Researcher: The target is a helix-turn-helix type 11 domain-containing protein from Listeria.

Target sequence: MAKSKLSQSQIEQITASVLKINERQKKKERKEKRDWQLHNTKLLLQNYRMLKAHCKDIPLDLSELENNTVFDIEDLTLVTLMEHKAKSYKLLQYFDATLQAYNNLCYASEEADKRRYRAIHYMYLSEKIQSKPTVAKALHVDRSTVDRDISKAVDDLSVMLFGVDAVLEK

Starting binder: SGEKRRRRALKLILAGMQVHLRFFKAALARYKRQYKKAGGGRRRMLAQVIRDAKVLIRELKAAIRYYKRELA

Folding the sequences together gives this model.
């Protein structure tokens, strides 16, 4: 099961997570998985520009490779995106869609929430690389506030990327 | 403040589930195309994957409806 990358294995893991399982074992596994999810989300953001450049030359007509790969959110990692081009194409599209959904949610929210997306956008997503002091100035906050906004955005994005698991682990 | 924090968490979860649903629907469409071309054991495996994906998509849609009502 842990080694399987088949779509059937992914679907069965989700199904088993919906069914009741030992709470003590489940609690420890949830904490470890949550820590991994947060760490992985940070790494994806920190390396976003490099990942986009790495994956931008993947031909759109790689349909055979695309058809033979299974979408598995657990594969959304820096290592997989650097090493496996067929998975990288699908997974980066998923990450981009999640970033767009986060932008929409933040834009429709109160000012502090709006700032969260703008912080990660300028720090990690925009084509022009900007220093943290420049980002802080643009957002009219100090640098420690930018750090807190980034941390909160990482938390938010981790929930969005892995939200099915969060719901099931309750 | 606890209600406000809860509503923010629900909004994030809902948005993530909607992205998940879009990508699982796309995956289901790909599996159906593969199934049409496959034979033997691969065809049988794809039939099971398609059935399981349909159940998951239905469950995601129900969960999305629930969270939309909670936020209404």
């Amino acid at each position: 099961m842990a080694k399987s990358k088949l779509s059937q294995s992914q679907i069965e893991q989700i199904t088993a997570s919906v069914l009741k399982i030992n709470e003590r074992q489940k609690k420890k596994e949830r904490k470890e998985k949550r820590d991994w999810q947060l760490h992985n989300t940070k790494l994806l953001l920190q390396n976003y520009r490099m990942l986009k450049a790495h994956c931008k030359d993947i031909p759109l007509d790689l349909s055979e490779l695309e058809n033979n790969t299974v979408f598995d959110i657990e594969d959304l990692t820096l290592v997989t995106l650097m090493e496996h081009k067929a998975k990288s194409y699908k997974l980066l599209q998923y990450f981009d869609a999640t970033l767009q959904a986060y932008n929409n949610l933040c834009y429709a929210s109160e000012e502090a929430d709006k700032r969260r997306y703008r912080a990660i956008h300028y720090m990690y997503l925009s084509e022009k690389i900007q220093s943290k002091p420049t980002v802080a100035k643009a957002l009219h906050v100090d640098r420690s506030t930018v750090d807190r906004d980034i941390s909160k955005a990482v938390d938010d994005l981790s929930v969005m990327l892995f939200g099915v698991d969060a719901v099931l682990e309750k | 403040s606890g209600e406000k924090r809860r509503r923010r968490a629900l909004k994030l979860i809902l948005a993530g589930m909607q992205v998940h649903l879009r990508f699982f629907k796309a995956a289901l469409a790909r599996y159906k195309r593969q199934y049409k071309k496959a034979g033997g054991g691969r065809r049988r495996m794809l039939a099971q994957v398609i059935r399981d994906a349909k159940v998951l998509i239905r469950e995601l849609k129900a969960a999305i409806r629930y969270y939309k009502r909670e936020l209404a």

Modeller: Every structure and binding outcome here is a computed prediction rather than a laboratory measurement.

Researcher: The binder's Arg8, in its first helix, sits near the target's Arg116. Does R8W strengthen or weaken the complex?

Modeller: It is predicted to strengthen it greatly, and this variant becomes the baseline. Trp8 lies against the target's Leu105, Cys106, Asp113 and Asp156, hydrogen-bonding to Asp156. The binder also shifts, bringing its Ala15 against target Leu105 and its Tyr31 against target Val70 and the Phe71 backbone. The indole probably helps by covering a partly nonpolar patch while removing a repulsion between positive charges.

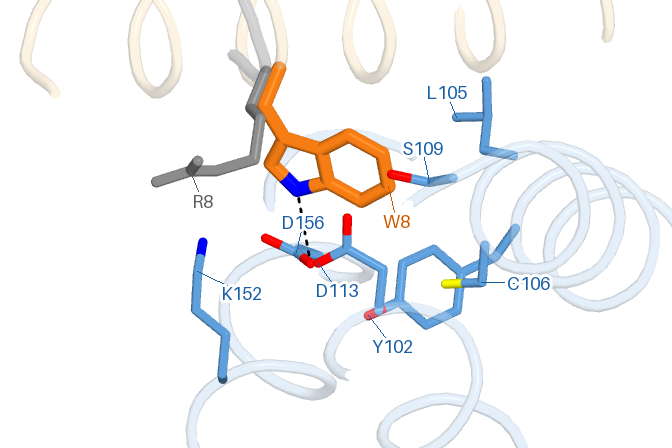
R8W near target Leu105, Cys106, Asp113 and Asp156, with the old side chain gray, the new one orange and target residues blue. These views use one predicted model apiece and draw its polar contacts as dashes; some don't hold up in repeat predictions, and the text doesn't count them.

Researcher: The binder's His20 touches target Ile73 and Val164 and hydrogen-bonds to Tyr94, while its Arg33 forms a salt bridge with target Glu66. Hypothetically, would H20W with R33Y make binding worse or better?

Modeller: Far worse, by prediction. Trp20 keeps those neighbours and adds a hydrogen bond to the target's Leu161 backbone, but Tyr33 finds no lasting partner. Binder Phe23 and Tyr31 also lose their packing against target Phe71 and Val70. The missing salt bridge, the bulkier ring or both may be responsible.

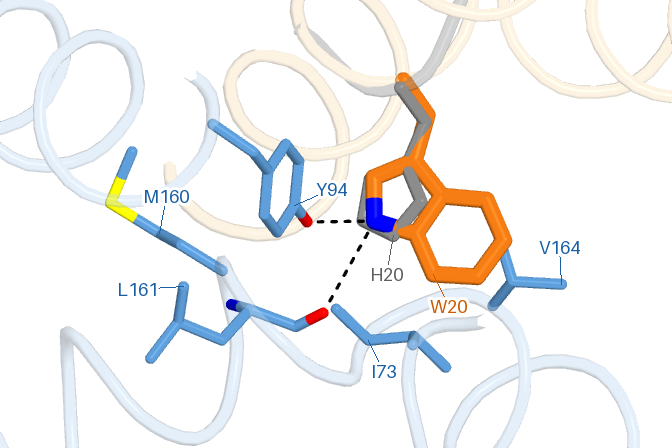
H20W beside target Ile73, Tyr94, Leu161 and Val164.

Researcher: The binder's Arg30 rests against target Glu66. Is it true, as my colleague thinks, that R30H binds more poorly than the baseline?

Modeller: Yes, the prediction agrees with your colleague. His30 still meets Glu66, but binder Tyr31 loses its hydrogen bond to the target's Phe71 backbone. A short, rigid ring may seat this part of the helix less well.

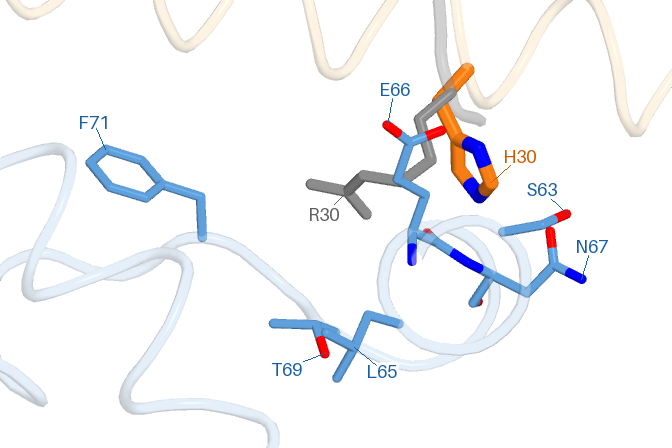
R30H near target Glu66, Asn67 and Phe71.

Researcher: The binder's Lys4 makes a salt bridge with target Glu110. If K4Q were made, would you call the result a stronger or weaker binder?

Modeller: Neither; predicted binding is comparable, and Lys4 stays. Gln4 hydrogen-bonds to Glu110, so a neutral polar partner seems sufficient for this target loop.

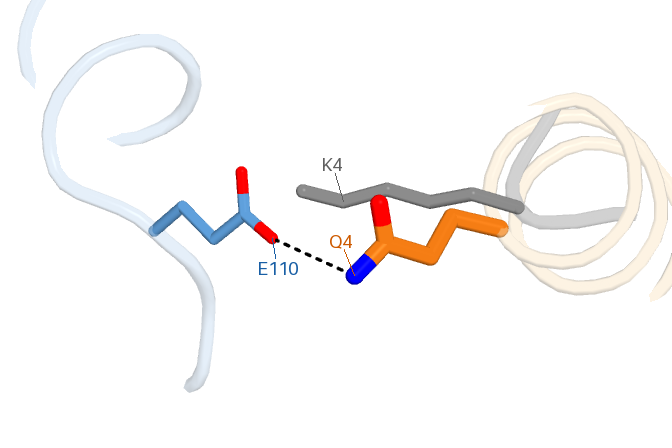
K4Q beside target Glu110.

Researcher: The binder's Tyr31 leans on target Val70 and hydrogen-bonds to the Phe71 backbone. Does Y31L compromise binding relative to the baseline?

Modeller: Yes, it is expected to. Leu31 has no consistent contact with the target. Leucine is shorter and lacks a hydroxyl, which probably explains why both the packing and the hydrogen bond disappear.

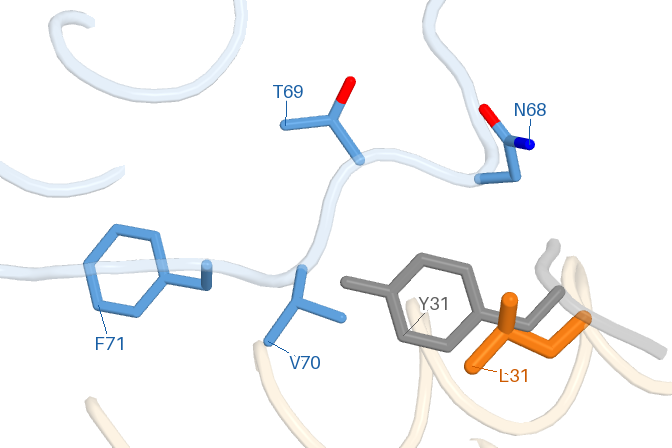
Y31L near target Val70 and Phe71.

Researcher: The binder's Arg22 only grazes target Ala97. I'm deciding whether to order R22M. Does it bind better or worse than the baseline?

Modeller: Worse; modelled binding drops. Met22 grazes Ala97 just as arginine does, so the contacts don't explain the loss.

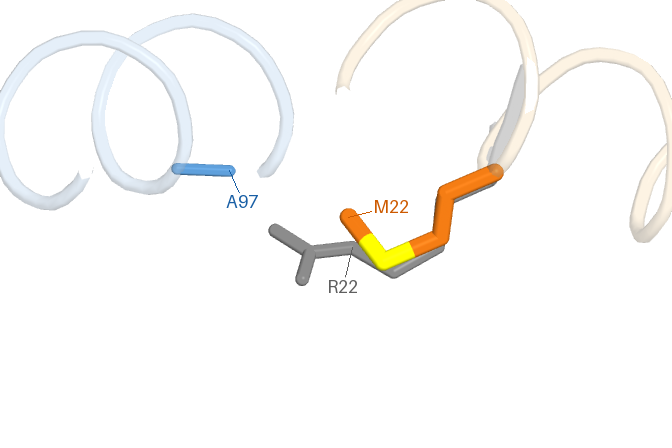
R22M beside target Ala97.

Researcher: Like Arg22 at target Ala97, the binder's Tyr67, in its second helix, makes only faint contact with target Val167. Do R22Y and Y67M together strengthen or weaken the complex?

Modeller: They weaken it severely in the prediction. Neither new side chain stays in touch with the target. Losing such light contacts hardly accounts for so large a drop, and I can't separate the two mutations' effects.

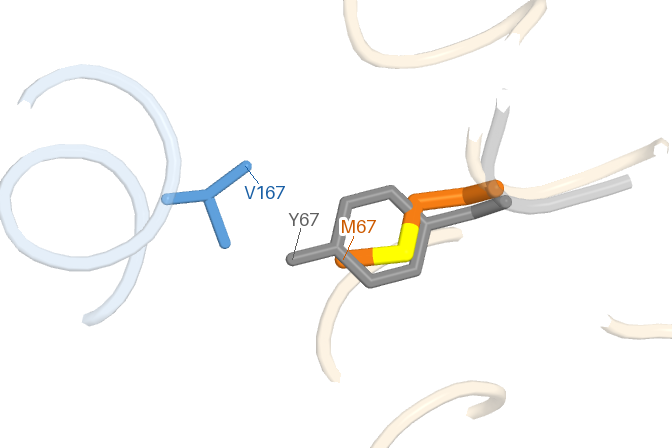
Y67M near target Val167.

Researcher: Ala63, also in the binder's second helix, brushes target Val167. Would A63I make binding worse or better?

Modeller: Worse, as modelled. Ile63 still only brushes Val167, while binder Tyr31 loses its packing with target Val70. The larger, branched side chain may disturb how the helices sit without adding useful contact.

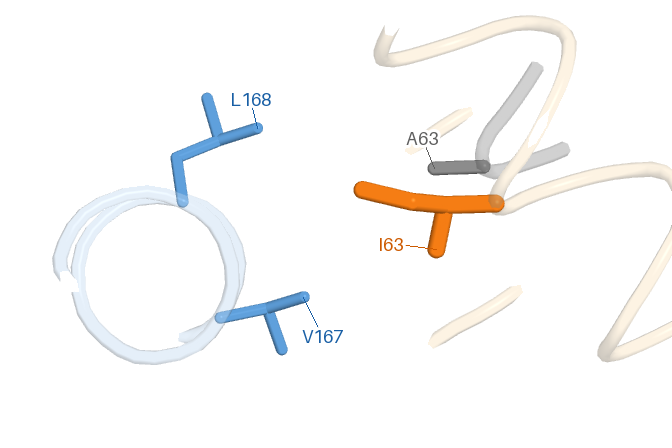
A63I near target Val167 and Leu168.

Researcher: Back to binder Tyr31, which holds target Val70 and the Phe71 backbone. My colleague thinks Y31W binds more poorly than the baseline. Is that true?

Modeller: Yes, weaker binding is predicted. Trp31 makes no sustained target contact. Being aromatic is apparently not enough: the site seems to suit tyrosine's shape and the placement of its hydroxyl.

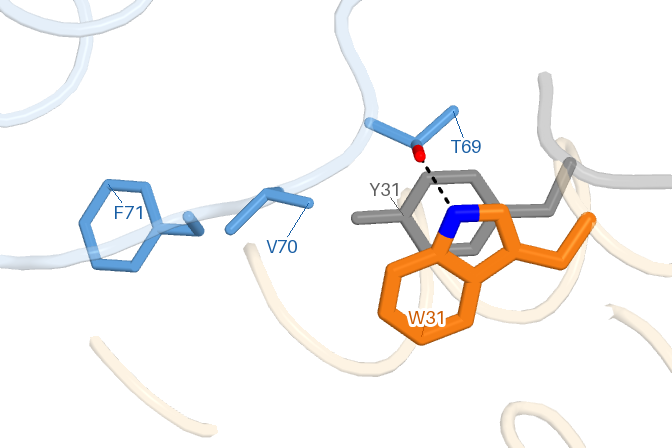
Y31W near target Thr69, Val70 and Phe71.

Researcher: Binder His20 contacts target Ile73, Tyr94 and Val164, and binder Gln34 hydrogen-bonds to the target's Glu66 backbone. With H20W and Q34V, would you call the binder stronger or weaker?

Modeller: Weaker, by computation. Trp20 nestles among target Phe71, Ile73, Tyr94 and Val164, but without the hydrogen bond to Tyr94. Val34 loses touch with the target, and binder Tyr31 loses its packing and its hydrogen bond. Both Trp20 variants disturb Tyr31, which suggests crowding, though neither isolates H20W.

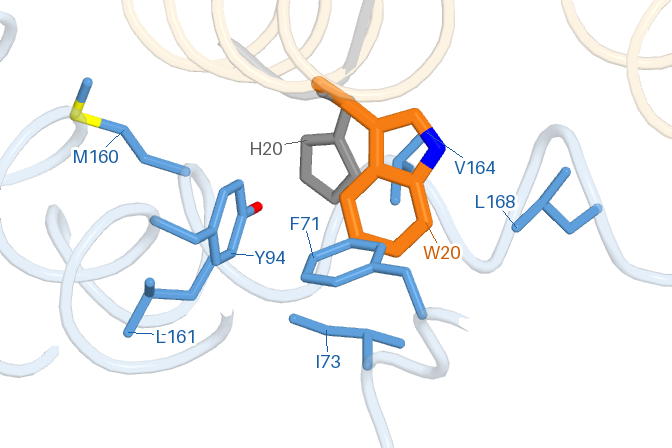
H20W among target Phe71, Ile73, Tyr94 and Val164.

Researcher: Binder Arg22 skims target Ala97, and binder Tyr31 engages target Val70 and Phe71. Does R22V with Y31L compromise binding?

Modeller: Yes, the predicted loss is large. Val22 has no stable partner, Leu31 only glances off a different target residue, Ile11, and binder Arg30 leaves target Glu66. Y31L is unfavorable alone, and replacing Arg22 probably adds to the damage.

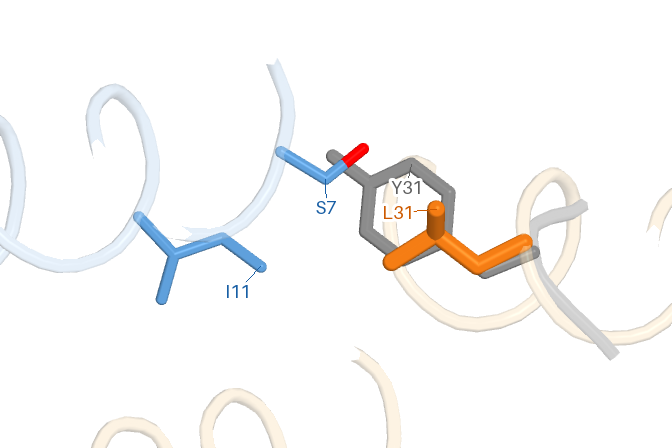
Y31L near target Ser7 and Ile11, with the old binder laid onto the new pose.

Researcher: The binder's Met17 lies against target Val164. If I order M17R, should I expect better or worse binding than the baseline?

Modeller: Better; predicted binding improves, and M17R joins R8W in the baseline. Arg17 settles against target Gly163. Binder Val49 gains contact with target Val70, while binder His20 leaves target Val164. No new salt bridge appears, so the benefit may come from a small adjustment in fit.

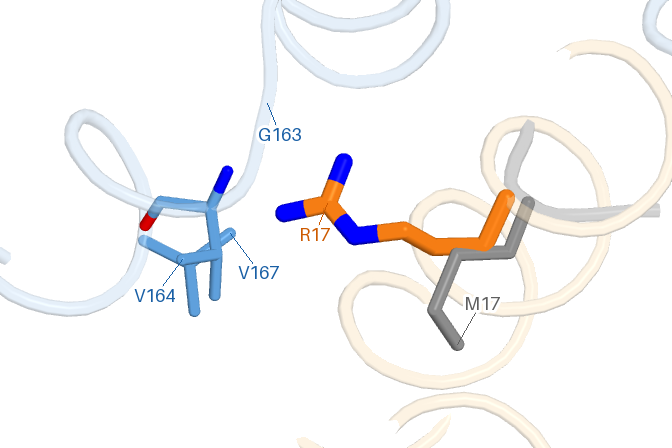
M17R near target Gly163, Val164 and Val167.

Researcher: So Val49, in the binder's second helix, now touches target Val70. Does V49A strengthen or weaken the complex?

Modeller: It does neither in the prediction, and Val49 stays. Ala49 scarcely reaches Val70, and binder Arg33 loses its salt bridge with target Glu66. Neither interaction appears essential here.

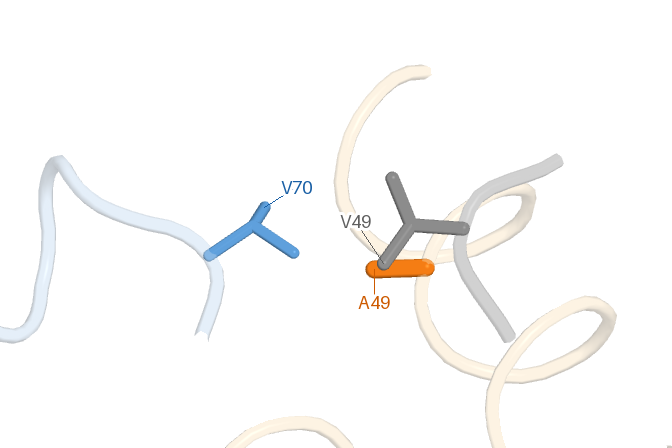
V49A beside target Val70.

Researcher: Binder Trp8 covers target Leu105, Cys106, Asp113 and Asp156, and binder Arg17 meets target Gly163. Hypothetically, would W8R with R17L make binding worse or better?

Modeller: Much worse, as computed. Arg8 forms salt bridges with target Asp113 and Asp156 but again sits near the positive Arg116, while Leu17 contacts target Val164. The binder shifts, and its Ala15, Phe23 and Arg30 lose target Leu105, Phe71 and Glu66 respectively, although its Leu12 and His20 gain contacts. Given the effect of R8W alone, losing tryptophan is probably the main cost, one the salt bridges don't repay.

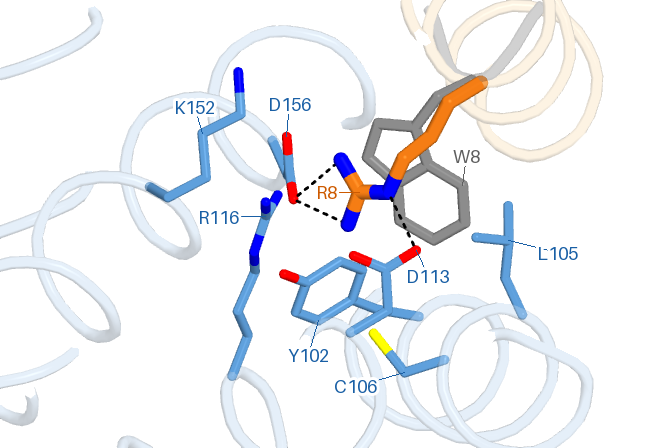
W8R near target Leu105, Asp113, Arg116 and Asp156.

Researcher: Binder Phe24 rests on target Phe71, and binder Arg30 on target Glu66. Is my colleague right that F24T with R30Q binds more poorly than the baseline?

Modeller: No, it is predicted to bind more strongly, and both mutations enter the baseline. Thr24 and Gln30 only lightly touch those same partners, and binder Arg42 loses a hydrogen bond to the target's Asn67 backbone, so the contacts don't explain the gain. Arg30 lies near target Lys90 in the starting design, so removing its charge might help, but neither mutation can take the credit alone.

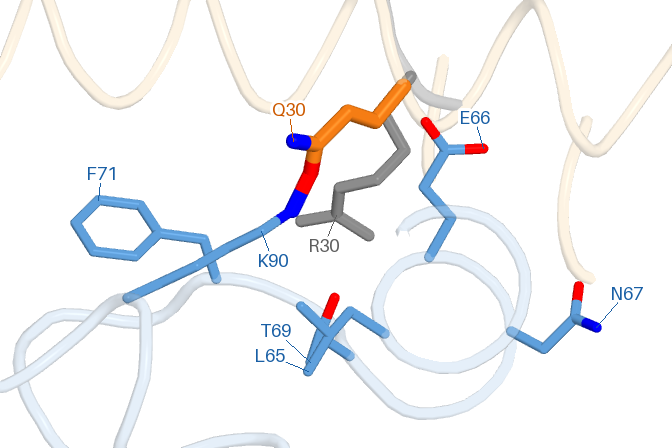
R30Q near target Glu66, Phe71 and Lys90.

Researcher: Binder Thr24 now just reaches target Phe71. If T24Y were made, would the binder be stronger or weaker?

Modeller: Neither; modelled binding is comparable, so Thr24 stays. Tyr24 spreads across target Phe71, Asp72 and Ile73 and hydrogen-bonds to the Ile73 backbone, and binder Arg42 regains its bond to target Asn67. The position seems to accept small or large side chains, with no clear reward for extra contact.

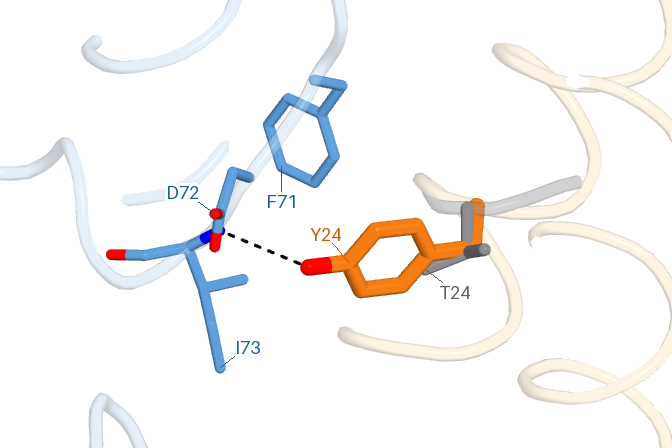
T24Y beside target Phe71, Asp72 and Ile73.

Researcher: In this baseline, binder His20 sits against target Ile73. Does H20Q compromise binding?

Modeller: No, it is expected to match the baseline, which keeps His20. Gln20 preserves the Ile73 contact, and binder Arg17 gains a hydrogen bond to the target's Met160 backbone. A polar side chain of similar size appears to serve equally well.

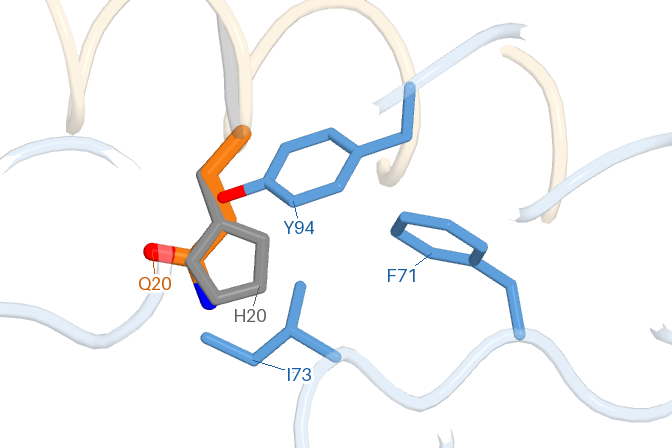
H20Q near target Phe71, Ile73 and Tyr94.

Researcher: Binder Arg17 now makes only slight contact with target Gly163. I'm considering ordering R17Y. Does it bind better or worse than the baseline?

Modeller: Neither; the prediction is about the same, and Arg17 stays. Tyr17 lies on target Val164, and binder Gln30 gains a hydrogen bond to target Glu66. That suggests position 17 does not require a positive charge.

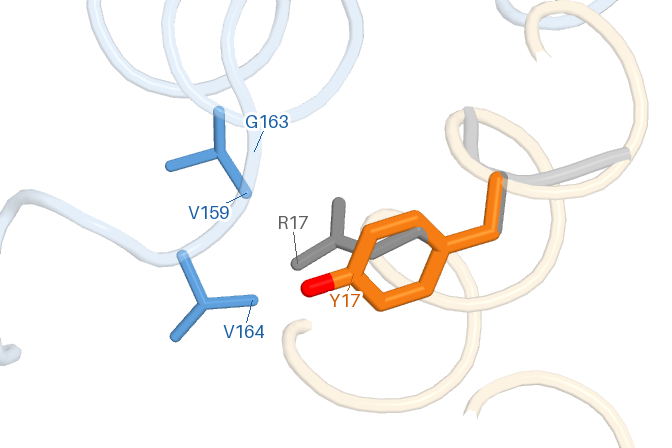
R17Y near target Val159, Gly163 and Val164.

Researcher: Which design comes out best overall?

Modeller: The one carrying R8W, M17R, F24T and R30Q. It is predicted to bind far better than the start, with a confidently modelled interface.

Its sequence is: SGEKRRRWALKLILAGRQVHLRFTKAALAQYKRQYKKAGGGRRRMLAQVIRDAKVLIRELKAAIRYYKRELA

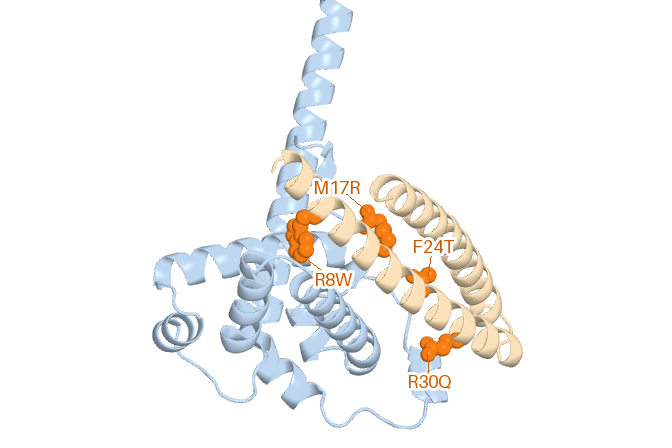
The whole final complex, with the target pale blue, the binder pale orange and the side chains changed by R8W, M17R, F24T and R30Q as orange spheres.

Researcher: What does this target want from a binder?

Modeller: The predictions favor a first helix anchored by two well-separated aromatic residues. Trp8 covers the target's Leu105 and Cys106 and hydrogen-bonds to Asp156, while Tyr31 lies on target Val70 and bonds to the Phe71 backbone. Each combines a nonpolar ring with a well-placed polar group.

Between them runs a hydrophobic stripe. Binder Leu12 meets target Tyr102, Asp156 and Met160, binder Val19 and Phe23 meet target Tyr94 and Ala97, and binder Phe23 and Ala27 meet target Phe71. No variant changes this stripe, so its importance is inferred from the structure alone.

Other binder positions allow more choice: lysine or glutamine at 4, arginine or tyrosine at 17, histidine or glutamine at 20, and valine or alanine at 49. Threonine or tyrosine serves at 24 alongside glutamine at 30.

The predictions argue against arginine at 8, leucine or tryptophan at 31, histidine at 30 and isoleucine at 63. Tryptophan at 20 is suspect, though it appears only with other mutations. They also favor keeping Arg22, whose faint contact with the target does not make it safe to replace.